Interface mutations in an antibody Fv designed against an ImmA/IrrE family metallo-endopeptidase

A surface that mixes carboxylates with aromatic and aliphatic side chains poses a double problem: a binder must cover the nonpolar groups while compensating any charges that it strips of water. The largely helical site studied here, on an ImmA/IrrE family metallo-endopeptidase from Culicoidibacter larvae, was such a surface. All structures and outcomes were predicted computationally, and none was tested by experiment.

Target sequence (possibly one domain of the protein): MIEKIYDMVGSYDVCDIANRFGITITEVHPSLLSELGMIIPKLRTVYVREDLSPNLFEYTVAHELGHFFLHGHLVNNELYFSGFKGKLEKEANDFAIALVAKHHSIPEKQVKFYLNDTFPFLKLA

Starting design: VH: QVQLQESGPGLVKPSETLSLTCAVSGHSINRTYYWGWIRQPPGRGLEWIGSIDVNGRSNTNPSLKSRATISVDTSKNQFSLKLNSVTAADTAVYYCARYKFLLNSFDYWGQGTLVTVSS VL: DIQLTQSPSFLSASVGDRVTIICRASQGIKFYLAWYQQKPGKAPKLLIYAGDNLRSGVPSRFSGSGSGTEFTLTISSLQPEDFATYYCQQDNSDPLTFGQGTKVEIK

The prefixes H: and L: mark the binder's heavy and light chains, and unprefixed residues belong to the target. Numbering is sequential along each chain. At the start, the heavy chain faced Asp13, Glu27, the stretch from Glu50 to Glu58, His103 and His104, while the light chain met Ile106, Phe113, Tyr114 and Asp117. Each trial was made from, and compared with, the best design so far, called the parent.

1. Summed up in a word, the prediction for L:F31V/L:Y32L was worse. In the parent, L:Phe31 lay against Phe113, and L:Tyr32 rested on Tyr114 while hydrogen bonding to Asp117. The variant could not be placed reliably on the target. Smaller aliphatic groups may have replaced the rings poorly, and leucine cannot supply that hydrogen bond. The parent was kept.

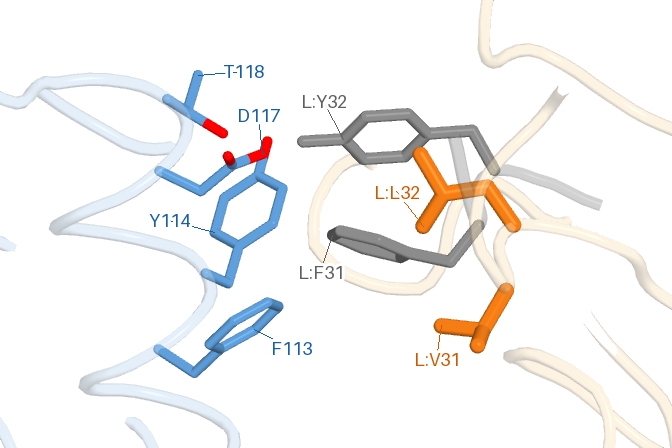
L:F31V/L:Y32L is shown near Phe113, Tyr114 and Asp117, with old side chains in gray, new ones in orange and target residues in blue. Dashes in these pictures mark polar contacts in a single prediction; some don't hold up in repeat predictions, and the text doesn't count them.

2. Consider H:T32G/L:Y32W, which was predicted to weaken binding. H:Thr32 had sat against the helical residues Phe57 and Glu58. Glycine removes that side chain and loosens the backbone, while tryptophan is bulkier than L:Tyr32 and lacks a hydroxyl to offer Asp117. With the modelled complex uncertain, either mutation could have been responsible, and neither was retained.

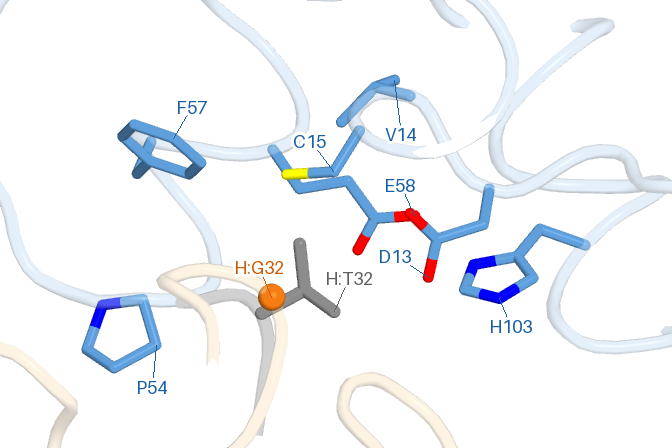
H:T32G is shown with Pro54, Phe57 and Glu58 among the surrounding target residues.

3. The computed verdict on L:Y32L/L:A50L was greatly reduced binding. Both original residues had contacted Tyr114, and no dependable pose emerged for the variant. One leucine removed an aromatic hydrogen-bond donor, and the other may have crowded a space suited to alanine. The pair was discarded. Every replacement of L:Tyr32 so far had accompanied a loss, although none had been made alone.

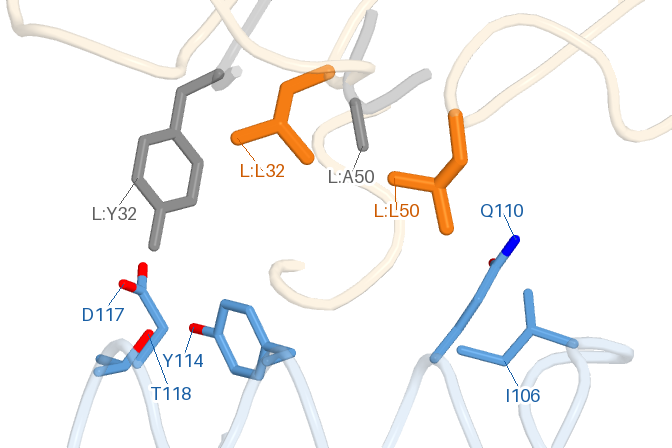
L:Y32L/L:A50L is shown near Ile106, Gln110, Tyr114 and Asp117.

4. H:N55D/H:K100P was tried, and binding dropped sharply, according to the model. H:Asn55 had hydrogen bonded to Glu27, and H:Lys100 had leaned on His104. The new contacts could not be established. Aspartate would plausibly repel Glu27, and proline could distort CDR-H3, but the two effects were not separated. The parent stood.

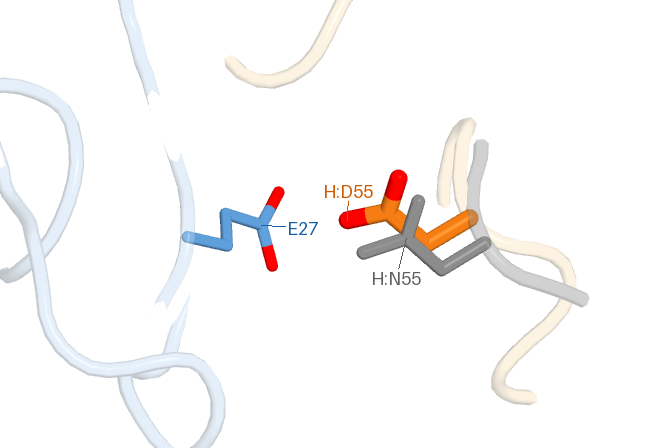
H:N55D is shown beside Glu27.

5. On the matter of H:K100T, predicted binding improved. Threonine only grazed His104, against which the lysine had packed, and the new contacts appeared elsewhere: H:Tyr33 with His104, H:Leu102 with Val100 and H:Leu103 with Ile106. A short, uncharged residue may have let its neighbours settle more closely onto the target. The mutation was carried forward.

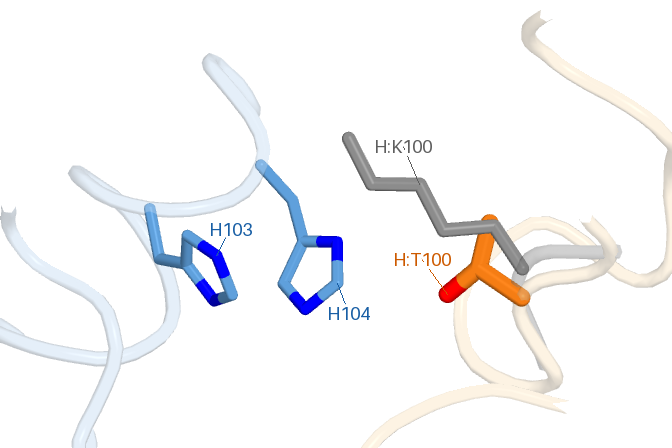
H:K100T is shown near His103 and His104.

6. Put briefly, the prediction for H:N30R was far better. The asparagine had hydrogen bonded to Asp13 and touched Cys15. Arginine kept the Cys15 contact and formed salt bridges with both Asp13 and Asp16, although H:Tyr33 ceased to pack against His103. Its long reach and broad, positive guanidinium group probably suited the neighbouring carboxylates. This variant became the parent.

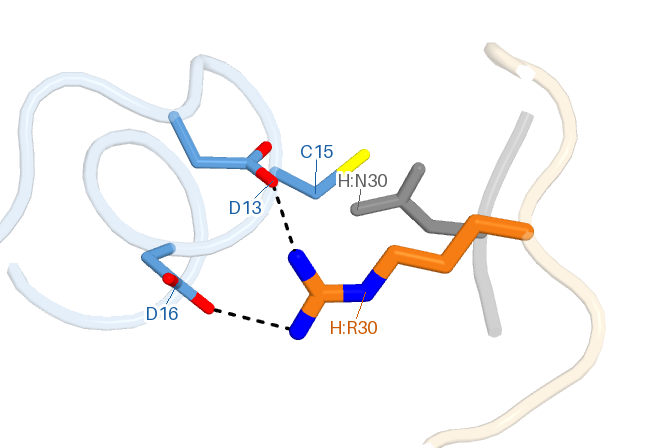
H:N30R is shown with Asp13, Cys15 and Asp16.

7. Consider H:Y34H, which greatly worsened modelled binding. H:Tyr34 had lain against Pro54, a commonly favourable pairing of an aromatic face with a proline ring. The smaller, more polar imidazole may have covered the proline less well, though the variant gave no trustworthy structure in which to check this. Tyrosine was retained.

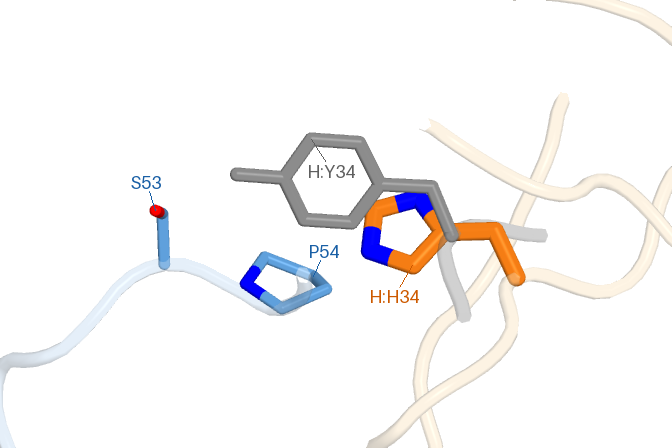
H:Y34H is shown beside Ser53 and Pro54.

8. The verdict on H:T32V/H:Y34N was much weaker predicted binding. Valine preserved the shape of the threonine beside Phe57 and Glu58 but lacked its hydroxyl, and asparagine removed the ring over Pro54. The binding geometry was unresolved. Given trial 7, loss of the tyrosine could have sufficed, so the effect of valine remained unknown. Both mutations were dropped.

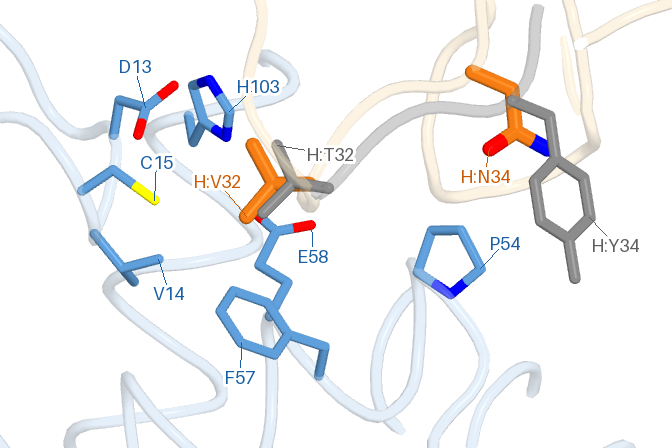
H:T32V/H:Y34N is shown near Pro54, Phe57 and Glu58.

9. H:R31Y was tried, and computed binding fell steeply. H:Arg31 had packed against Glu27 and Phe57, formed a salt bridge with Glu27 and hydrogen bonded to the backbone of Glu50 and Leu52. The variant was not positioned with any certainty, but a neutral ring with a single hydroxyl was unlikely to reproduce that network. The arginine stayed.

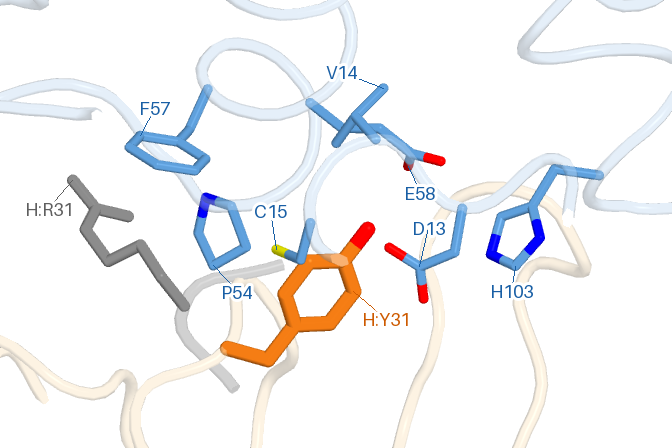
H:R31Y is shown with the variant laid onto the parent's pose, with Cys15, Pro54, Phe57 and Glu58 among the residues drawn.

10. As for H:Y33R, predicted binding suffered heavily. In this parent, H:Tyr33 only brushed Asp13, Pro54 and His103, and the variant yielded no reliable complex, so the contacts did not explain the size of the loss. The ring may have helped to hold CDR-H1 in shape. The mutation was rejected.

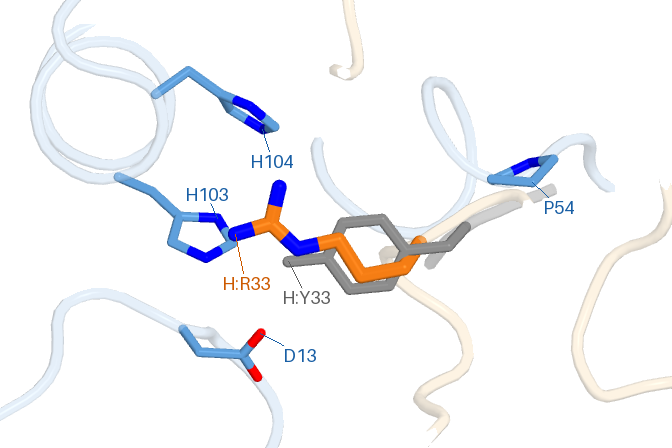
H:Y33R is shown with Asp13, Pro54, His103 and His104.

11. In a word, the modelled result of H:R30K/L:A50V was worse. Lysine preserved the salt bridges to Asp13 and Asp16 but lost the arginine's packing against Cys15. L:Ala50 now lay only at the fringe of Ile106 and Gln110, and valine merely skimmed Gln110. Arginine may have offered more than charge, although the valine could also have carried the cost. The parent was unchanged.

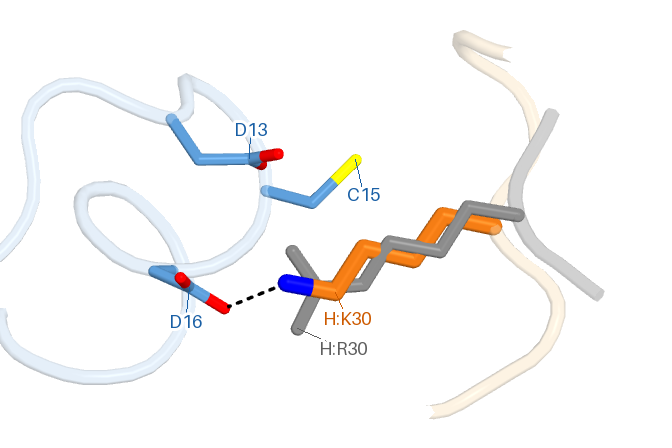
H:R30K is shown near Asp13, Cys15 and Asp16.

12. Consider L:K30R, which lowered predicted binding. The lysine had lain along Phe113 and Asp117 while forming a salt bridge with the latter. Arginine kept the bridge but lost the packing, suggesting that lysine fitted this surface more closely and that equal charge did not make the two interchangeable. Lysine was kept.

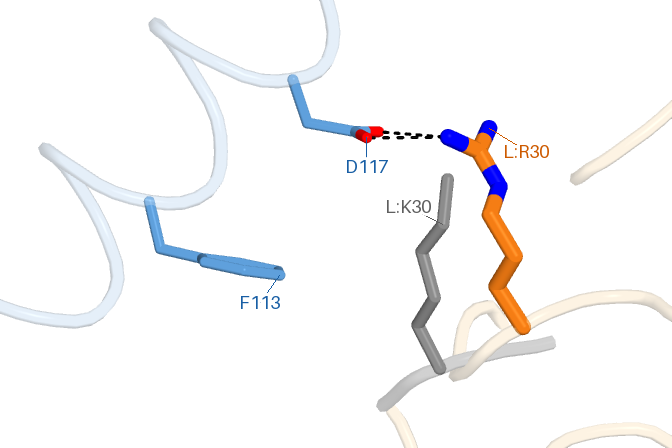
L:K30R is shown beside Phe113 and Asp117.

13. The computed verdict on H:F101S/H:L103F was improved binding. H:Phe101 had contacted Asn55, whereas serine fitted against both Pro54 and Asn55 and hydrogen bonded to Glu58 and His104. H:Leu103 had by then rested on His104, whereas phenylalanine reached Ile106 and Tyr114. L:Tyr32 also gained contact with Phe113. The exchange appeared to put a small hydroxyl among polar groups and a ring on nonpolar surface, but neither mutation could be credited alone. Both were carried forward.

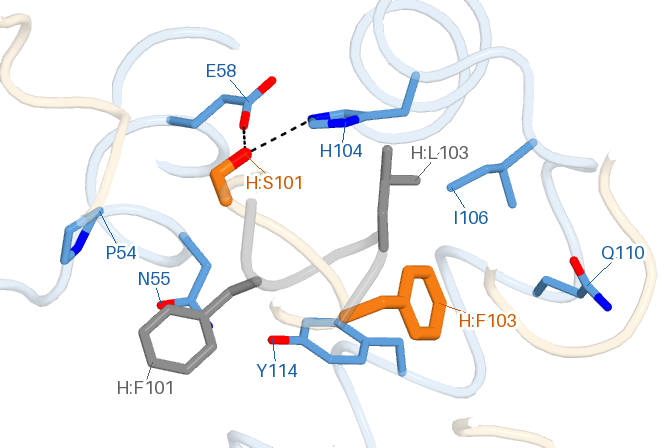
H:F101S/H:L103F is shown with Pro54, Asn55, Glu58, His104, Ile106 and Tyr114.

14. H:Y34R/H:R57M was tried, and binding declined greatly in the model. H:Arg34 still contacted Pro54, but methionine made no lasting contact where H:Arg57 had met Asp51. H:Asn55 lost its hydrogen bond to Glu27, and H:Ser101 lost both its packing against Asn55 and its bond to Glu58. Removing the ring, the positive charge near Asp51, or both apparently disturbed the surrounding polar network. Neither mutation was adopted.

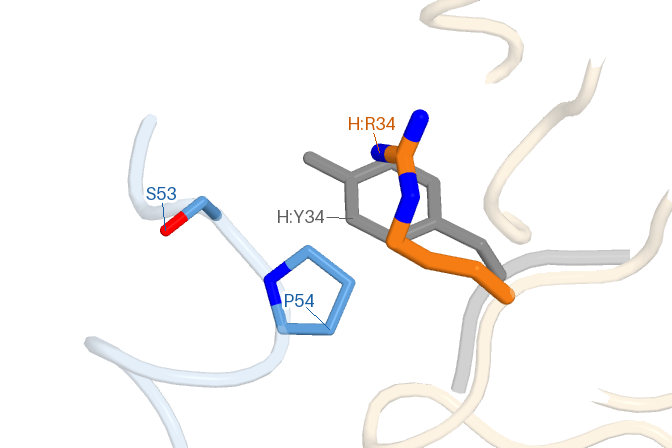
H:Y34R is shown near Ser53 and Pro54.

15. On the matter of L:N92R, modelled binding suffered. The asparagine, in CDR-L3, had made no persistent contact with the target, and arginine scarcely reached Asp117. Meanwhile, H:Ser101 lost its hydrogen bond to His104, and L:Tyr32 its contact with Phe113. With Asp117 already paired to L:Lys30, another cation probably offered little to offset these losses. The parent was retained.

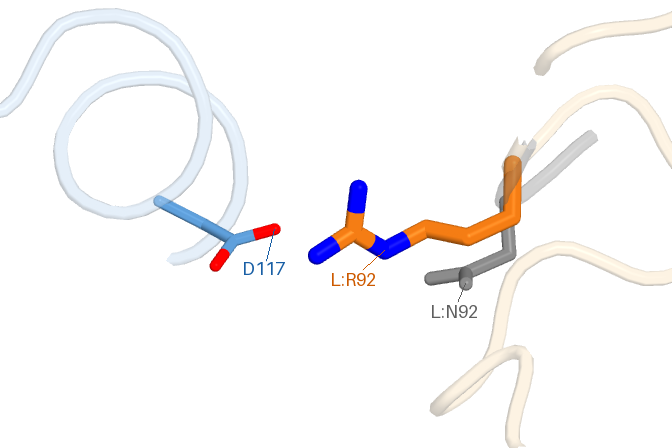
L:N92R is shown with Asp117.

16. Reduced to one word, the prediction for L:F31L was worse. Phenylalanine had covered Gln110 and Phe113, while leucine reached only Phe113. H:Leu102 gained a contact with Ile106, but L:Tyr32 lost its own with Phe113. Consistent with trial 1, a broad ring seemed to suit this helix face better than a smaller aliphatic group. The mutation was set aside.

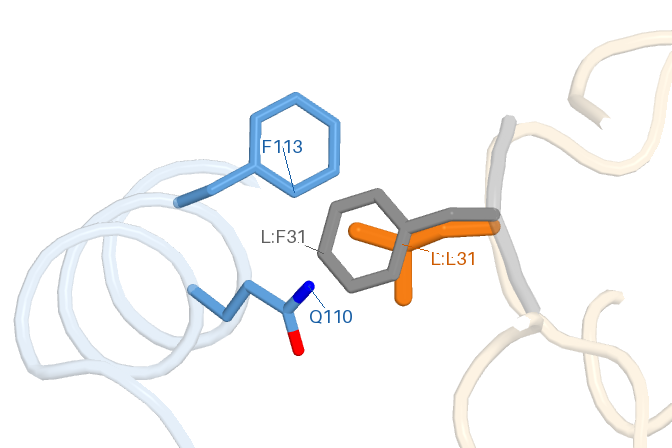
L:F31L is shown beside Gln110 and Phe113.

17. Consider L:N53L, which was predicted to weaken binding greatly. Leucine traded the asparagine's hydrogen bond to Gln110 for packing against Ile106 and Pro107. H:Tyr33 gained a hydrogen bond to His103, but L:Lys30 and L:Tyr32 both ceased to pack against Phe113. The added nonpolar contact apparently did not repay the lost bond and the looser fit of CDR-L1. Asparagine was kept.

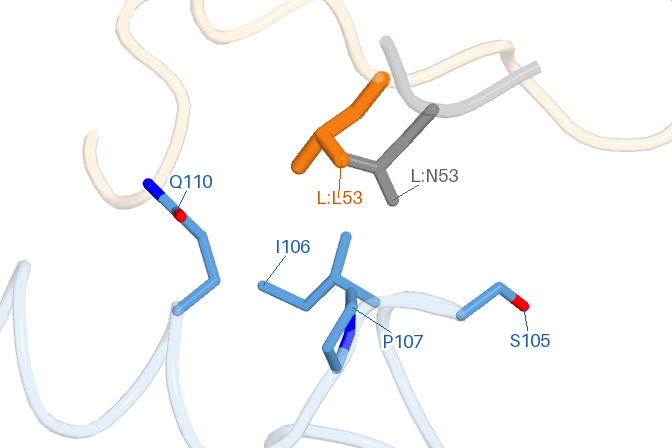
L:N53L is shown with Ser105, Ile106, Pro107 and Gln110.

The best design overall arose in trial 13 and carried H:N30R/H:K100T/H:F101S/H:L103F with the original light chain. It was predicted to bind far better than the starting design, and its interface was modelled with confidence.

Final design: VH: QVQLQESGPGLVKPSETLSLTCAVSGHSIRRTYYWGWIRQPPGRGLEWIGSIDVNGRSNTNPSLKSRATISVDTSKNQFSLKLNSVTAADTAVYYCARYTSLFNSFDYWGQGTLVTVSS VL: DIQLTQSPSFLSASVGDRVTIICRASQGIKFYLAWYQQKPGKAPKLLIYAGDNLRSGVPSRFSGSGSGTEFTLTISSLQPEDFATYYCQQDNSDPLTFGQGTKVEIK

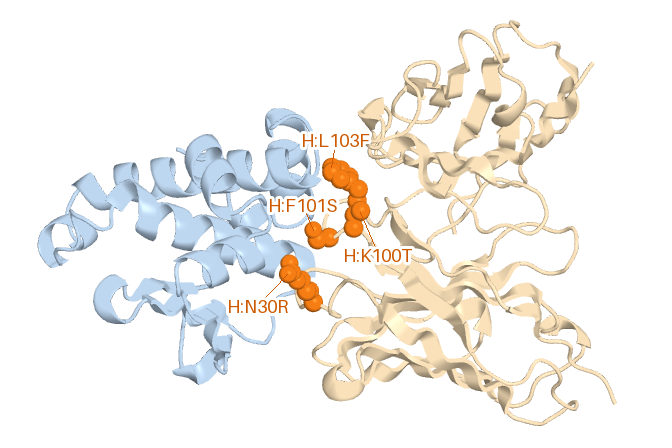
The final complex is shown with the target in pale blue, the binder in pale orange and the side chains that differ from the start as orange spheres.

At the acidic end of the site, the predictions favoured arginines: H:Arg30 for Asp13 and Asp16, and H:Arg31 for Glu27 and the nearby backbone. Beside them, they favoured H:Tyr34 over Pro54, since variants with histidine, asparagine or arginine there all fared far worse, though only histidine was tried alone. In CDR-H3, the preferred arrangement combined small polar residues, H:Thr100 and the hydrogen-bonding H:Ser101, with hydrophobic H:Leu102 and H:Phe103 across Val100, Ile106, Val111 and Tyr114. Along the helix from Gln110 to Asp117, the preferred light chain supplied the rings of L:Phe31 and L:Tyr32, a salt bridge from L:Lys30 and a hydrogen bond from L:Asn53.

The predictions argued against shrinking those light-chain rings, exchanging the polar partner of Gln110 for a hydrophobic one, or replacing H:Tyr33 merely because its contacts were light. Less certainly, they disfavoured an acid facing Glu27 or a proline at H:100. Positive charge was not favoured everywhere: added arginine improved predicted binding only at H:30, where it formed new salt bridges.